# Recognizing a PfpI-family protease with a nanobody

A surface of exposed hydrophobic side chains and open backbone poses a double problem: a partner must cover the former while satisfying the hydrogen-bonding groups of the latter. The target here, an intracellular PfpI-family protease from Pseudomonadota (possibly one domain of it), offered such a surface across its helices and an adjoining strand.

Target sequence: MQAFDRAGKPIAAVCHGPQLLAAAGVLKGRTCSAYPACAPEVRLSGGHYADIGIDQAHVDGNLVTAPAWPAHPQWLAKFAEVLQQQ

Starting nanobody: QVQLQESGGGLVQAGGSLRLSCATSTHLSSNSLMAWFRQAPGKEREFVAVLRWRDGRTDYANSVKNRFTISRDNAKNTVYLQMNSLKPEDTAVYYCAAFAILGEYILDIDDINWGQGTQVTVSS

Predicted structure:
Amino acid sequence: MQAFDRAGKPIAAVCHGPQLLAAAGVLKGRTCSAYPACAPEVRLSGGHYADIGIDQAHVDGNLVTAPAWPAHPQWLAKFAEVLQQQ
Amino acid sequence: QVQLQESGGGLVQAGGSLRLSCATSTHLSSNSLMAWFRQAPGKEREFVAVLRWRDGRTDYANSVKNRFTISRDNAKNTVYLQMNSLKPEDTAVYYCAAFAILGEYILDIDDINWGQGTQVTVSS
Repeated sequence: MQAFDRAGKPIAAVCHGPQLLAAAGVLKGRTCSAYPACAPEVRLSGGHYADIGIDQAHVDGNLVTAPAWPAHPQWLAKFAEVLQQQ
Repeated sequence: QVQLQESGGGLVQAGGSLRLSCATSTHLSSNSLMAWFRQAPGKEREFVAVLRWRDGRTDYANSVKNRFTISRDNAKNTVYLQMNSLKPEDTAVYYCAAFAILGEYILDIDDINWGQGTQVTVSS
């Protein structure tokens, strides 16, 4: 995760995935979604928790996050857009 | 690395049907997402449908919901896209994609596999 962030590579995380990003220290100053129970961990890592619908995804530069499975369509769609922009 | 080969594209009249196939070179991991995307000329690649290999759960873009069905045949390591009630706006190159998931939550950007695409043309 840290190597991807240092290189500016796209990162896509859903549900509890942002918890792993918080632990890796890549969320500082970033806004992201996550499974709602992970919001405190996002904040403790220096991130900003985005309160979005269960079926929505959030894009913060190279970081695409979503709260749960219902968001997979938007999550994958937005990730594909980020991949195309490099 | 998984290699993907799409087939089944072609020319079809509006209201018609096509079935796309995506054969994989190896057995897919239970931590795989299989998806279909499409790209029309001059447009960005857009999501069509996704299937989680572990349990077969599926989801769709709103524009194709109730018209398209993603499915799989585990024995053949093949994913299908059944396209019914086709419209001219469905005209695009359709791509199959395999996404590896780390711990079911994070896409591994270095293990994303795209097929070469198959052209679908829907005439009015």

All structures and effects on binding described here came from computational prediction, not from laboratory tests. Residues are numbered sequentially along each chain, without an antibody numbering scheme.

In the starting model, the binder's CDR3 paired its backbone with target A12 and V14, while CDR2 and the framework covered the target's helical face from W69 to A80. Each mutant was made from, and compared with, the best design so far, called the reference.

## D to M at position 108

Once D was changed to M at position 108, the predicted interaction with the target was greatly strengthened. The CDR3 aspartate had only grazed target F4, whereas methionine lay against M1, F4 and I11. A flexible, nonpolar chain probably suited this greasy patch better than a carboxylate, which is costly to strip of water. This mutant became the reference.

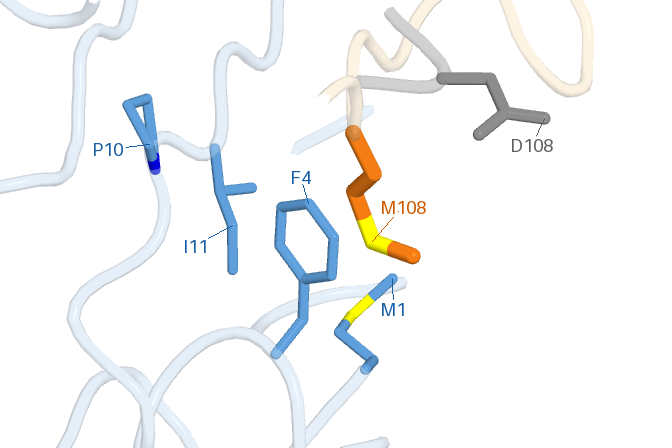
D to M at position 108, with the old side chain in gray, the new in orange, and target M1, F4, P10 and I11 in blue. The close-ups each come from a single predicted structure, whose polar contacts are dashed; only those that persist from model to model count as bonds in the text.

## Y to E at position 105, L to P at 107, I to V at 109

With these CDR3 edits, binding was likely to be far poorer, and no reliable pose emerged. Binder Y105 and L107 had made backbone hydrogen bonds to target V14 and A12, respectively. Proline lacks an amide hydrogen and may have broken that pairing, although no edit was tested alone. The reference was retained.

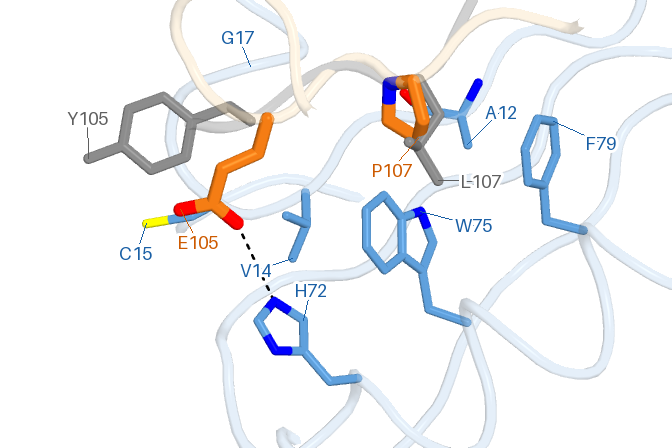
L to P at position 107 and Y to E at 105, with target A12, V14, C15, W75 and F79.

## R to K at position 52, I to Y at 106, I to L at 112

The computed effect of these edits was strongly unfavorable. Binder I106 had rested against target G17 and L20, but tyrosine merely brushed A12 and A13. Binder K52 still met target W69, and L112 kept L83 while losing A80. Tyrosine may have fitted poorly, but the blame could not be assigned, and the edits were dropped.

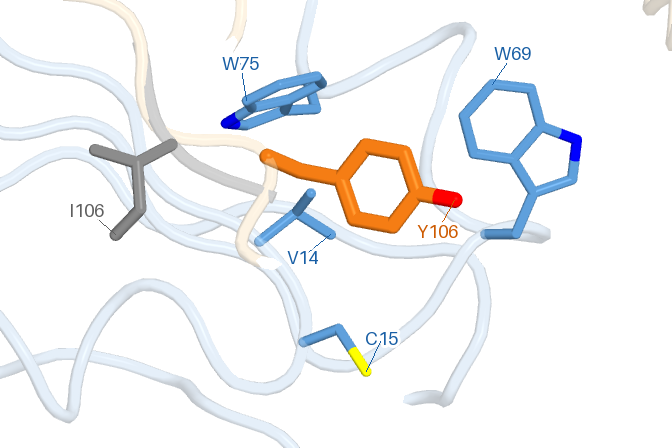
I to Y at position 106, with the old binder laid onto the new pose and target V14, C15, W69 and W75 drawn.

## I to F at position 106

For I to F at position 106, predicted binding was much lower. The ring kept target G17 and L20 and added M1, A13 and L21, while binder V50 lost target W69. These broader contacts did not explain the decline, and the reference stood.

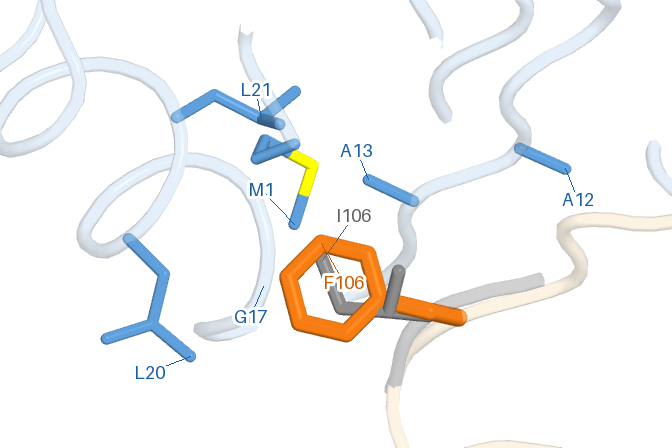
I to F at position 106, with target M1, A13, G17, L20 and L21.

## V to F at position 50, I to F at 106, I to E at 109

Once these edits were combined, the modelled interaction was strengthened. In CDR2, F50 gave up valine's contact with target W69, kept L76 and reached H72 and P73. Binder F106 occupied the pocket of target M1, I11, A13, G17, L20 and L21, and position 109 shifted from target F79 to L83. Binder R45 also gained a hydrogen bond, involving backbone, with target Q84.

Since F106 had fared badly alone, its value apparently depended on the accompanying edits. All were carried into the new reference.

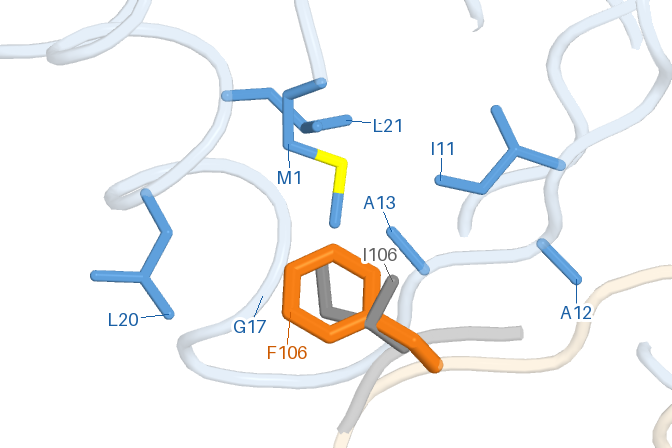
I to F at position 106 in the combined mutant, with target M1, I11, A13, G17, L20 and L21.

## L to Y at position 33, F to L at 50, R to H at 54

If these edits were made, binding was expected to be poorer. In CDR1, Y33 gained a hydrogen bond to target H72, but binder L50 no longer reached that histidine, and H54 lost arginine's contact with target W69. Binder R52 also lost its hydrogen bonds to H72 and the W69 backbone. The new bond evidently did not make up for the combined losses, and the mutant was discarded.

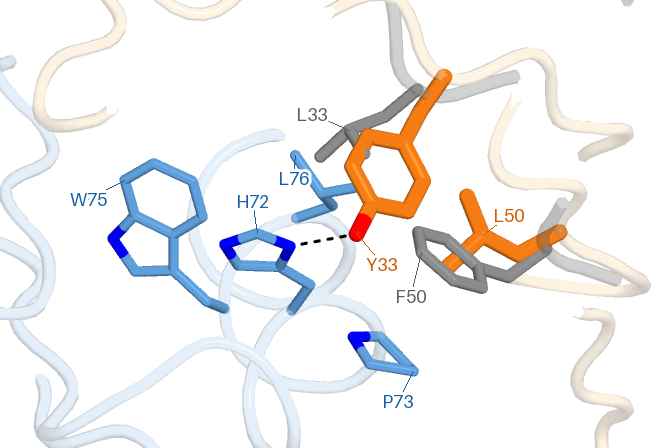
F to L at position 50 and L to Y at 33, with target H72, P73, W75 and L76.

## R to M at position 52

The predicted effect of R to M at position 52 was strongly unfavorable. The CDR2 arginine had hydrogen-bonded to target H72 and the W69 backbone, whereas methionine only skimmed H72. Binder R57 took up contacts with both residues, apparently without compensating. Length without hydrogen-bond donors seemed insufficient, and R52 stayed.

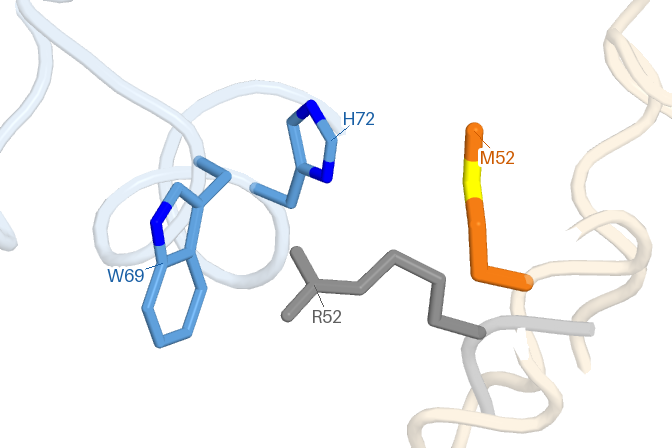
R to M at position 52, with target W69 and H72.

## E to V at position 109

For E to V at position 109, computed binding was far lower. Valine kept target L83 and added F79, but binder L33 lost target H72 and L76, and binder R45 lost its bond to Q84. The extra nonpolar contact may have come at the price of a shifted fit elsewhere. Glutamate was kept.

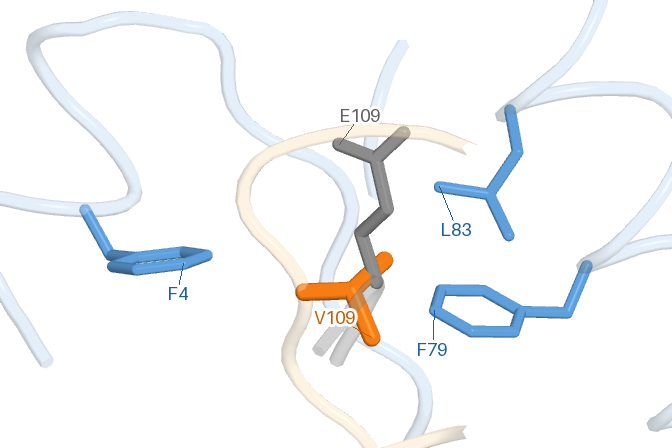
E to V at position 109, with target F4, F79 and L83.

## R to T at position 52

Once R was changed to T at position 52, the predicted interaction was severely undermined. Threonine made no lasting contact with the target, and the bonds to W69 and H72 disappeared. Its hydroxyl was probably too close to the backbone to span the gap, suggesting that the position needed reach as well as polarity. The reference was unchanged.

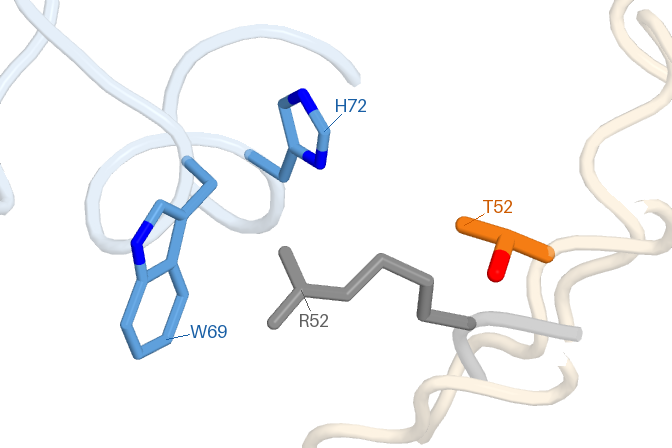
R to T at position 52, with target W69 and H72.

## F to Y at position 99

If F was changed to Y at position 99, binding was likely to be much poorer, and the complex could not be modelled with confidence. This CDR3 ring had leaned on target L76. An added hydroxyl may have been crowded or buried without a partner, though no dependable structure could confirm it. F99 remained.

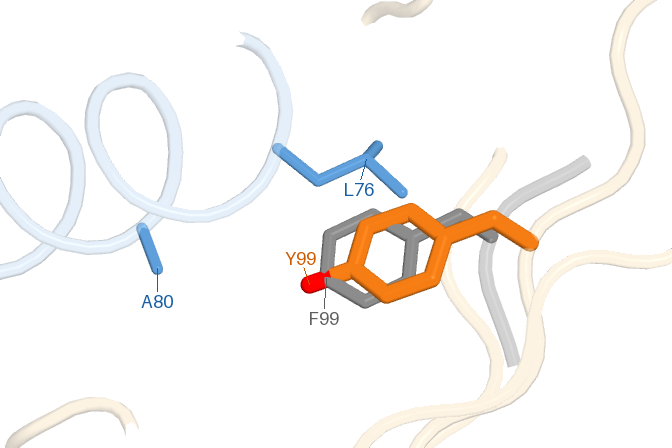
F to Y at position 99, with target L76 and A80.

## R to S at position 54, L to F at 107, I to T at 112

The modelled effect of this combination was markedly unfavorable. Binder F107 preserved the backbone bond to target A12 and added L76 to its neighbors W75 and F79. However, S54 lost target W69, T112 moved from F79 to L83, and binder R52 lost its bond to the W69 backbone. No single cause could be separated, and none of the edits was kept.

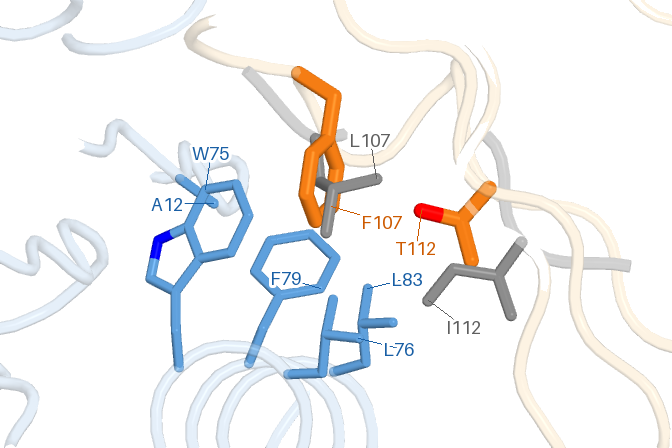
L to F at position 107 and I to T at 112, with target A12, W75, L76, F79 and L83.

## D to N at position 111

For D to N at position 111, predicted binding was much higher. Neither side chain made steady contact with the target, and the only gain was a like-charge approach of binder E44 to target E81, so the contacts offered no explanation. Removing a charge from the acidic end of CDR3 may have favored the loop's bound shape. This mutant became the reference.

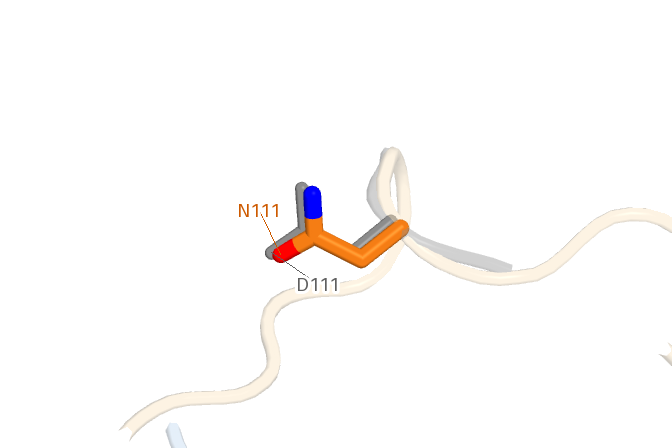
D to N at position 111, with no target residue close enough to be drawn.

## F to Y at position 50

Once F was changed to Y at position 50, the computed interaction was undermined. Tyrosine kept target H72 and P73 but lost L76, and binder F47 slipped off L76 and A77. Accommodating the hydroxyl plausibly disturbed the nonpolar cover over this helix. F50 was retained.

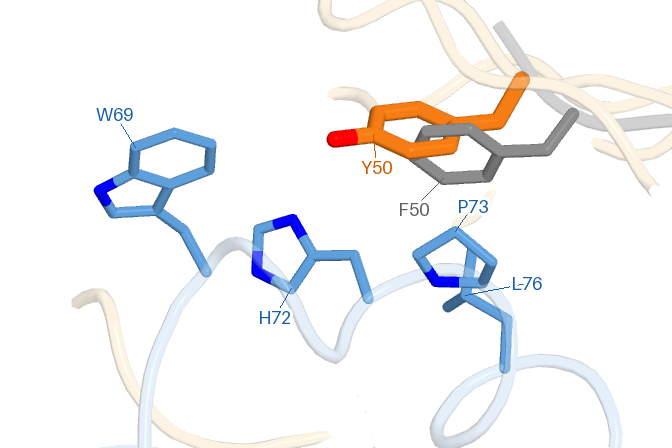
F to Y at position 50, with target W69, H72, P73 and L76.

## L to P at position 33

With L changed to P at position 33, binding was expected to be poorer. Proline still touched target L76 but not H72, and framework residues F37 and F47 both lost L76. The short, rigid ring probably loosened the binder's cluster around that leucine, and L33 stayed.

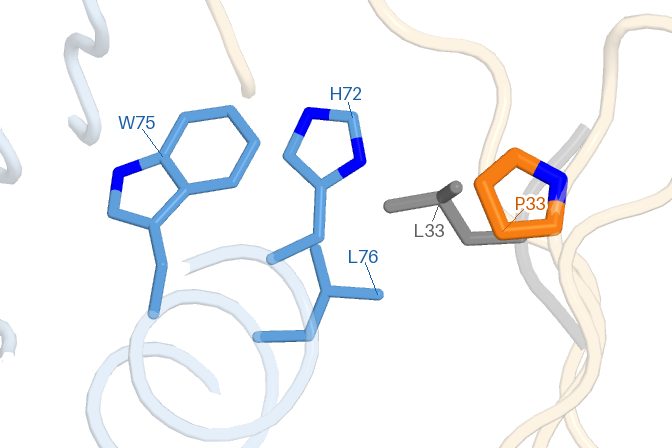
L to P at position 33, with target H72, W75 and L76.

## E to I at position 109

The predicted effect of E to I at position 109, which restored the starting residue, was strongly unfavorable. Like valine, isoleucine added target F79 to L83, while binder L33 lost target H72 and binder R45 lost Q84. Glutamate had shown no salt bridge, so its advantage may have been indirect, through the seating of the loop. It was again kept.

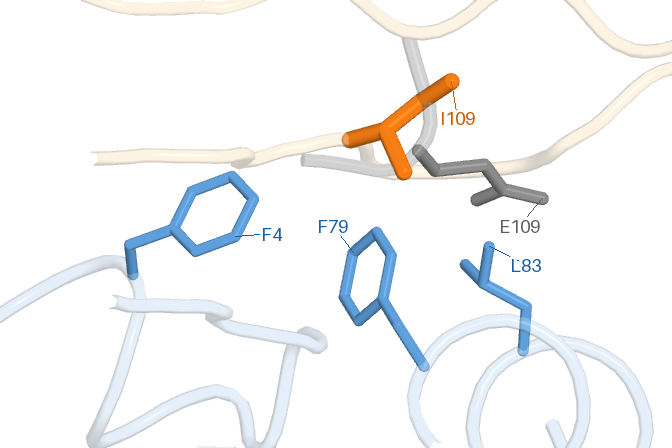
E to I at position 109, with target F4, F79 and L83.

## Y to F at position 105

For Y to F at position 105, modelled binding held about steady. Phenylalanine preserved the backbone bond to target V14 and the contacts with C15, H16 and G17, suggesting that the hydroxyl contributed little. The reference kept its tyrosine.

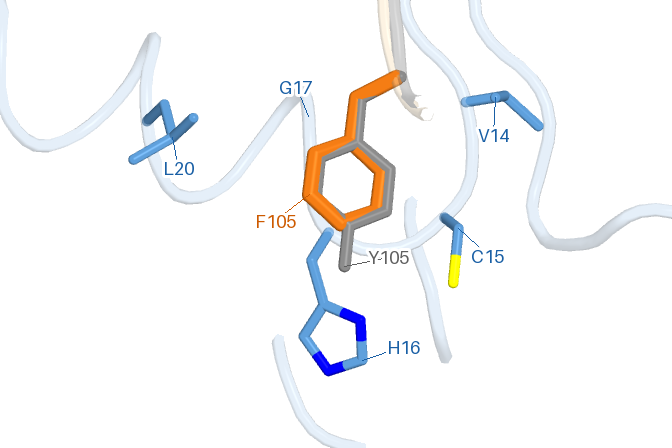
Y to F at position 105, with target V14, C15, H16 and G17.

## D to N at position 59, E to R at 109, I to N at 112

Once these edits were made, the predicted interaction was badly undermined, leaving no trustworthy pose. Binder D59, E109 and I112 had touched target P73, L83 and F79, respectively. Reversing the charge at 109 or placing an amide beside F79 could each have been costly, but their effects were not separated. The edits were dropped.

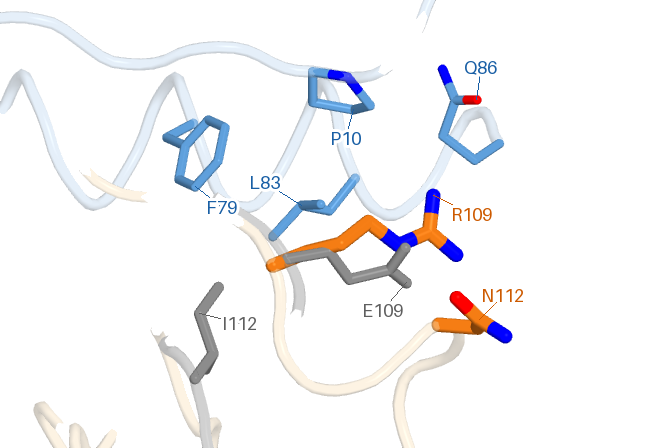
E to R at position 109 and I to N at 112, with target P10, F79, L83 and Q86.

## What this target asks of a binder

The best design carried V to F at position 50, I to F at 106, D to M at 108, I to E at 109 and D to N at 111. It was predicted to bind far better than the start, with a confidently modelled interface.

Final sequence: QVQLQESGGGLVQAGGSLRLSCATSTHLSSNSLMAWFRQAPGKEREFVAFLRWRDGRTDYANSVKNRFTISRDNAKNTVYLQMNSLKPEDTAVYYCAAFAILGEYFLMEDNINWGQGTQVTVSS

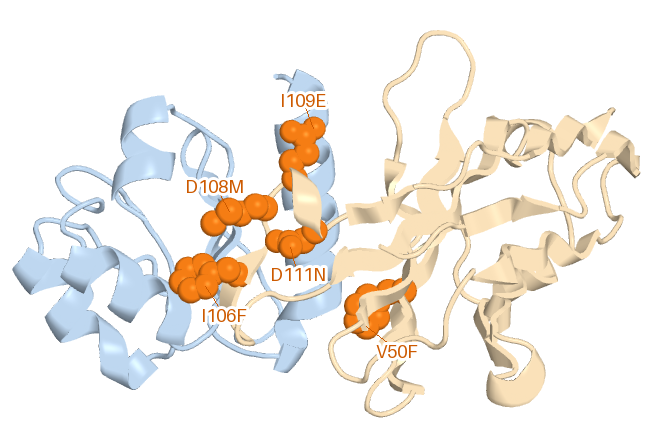
The final complex, with the target in pale blue, the binder in pale orange and the side chains that differ from the start as orange spheres.

The predictions favored a CDR3 that paired its backbone with target V14 and A12 through positions 105 and 107. Either Y or F served at 105, while L107 covered target W75 and F79, and M108 suited the nonpolar patch at target I11. F106 filled the pocket by target L20 and L21, but was favored only in the company of F50 and E109.

On the helical face, the models favored nonpolar binder residues L33, F37, F47, F50 and F99 around target L76, with I112 against F79. They also preferred certain polar residues: a long hydrogen-bond donor, R52, for target W69 and H72, glutamate at 109, and neutral asparagine over aspartate at 111.

The predictions argued against hydroxyls on the rings at 50 and 99, proline at 33, methionine or threonine at 52, and branched hydrophobes at 109. Additional local contacts were not enough in themselves, and several mutants that gained them lost their hold elsewhere on the target.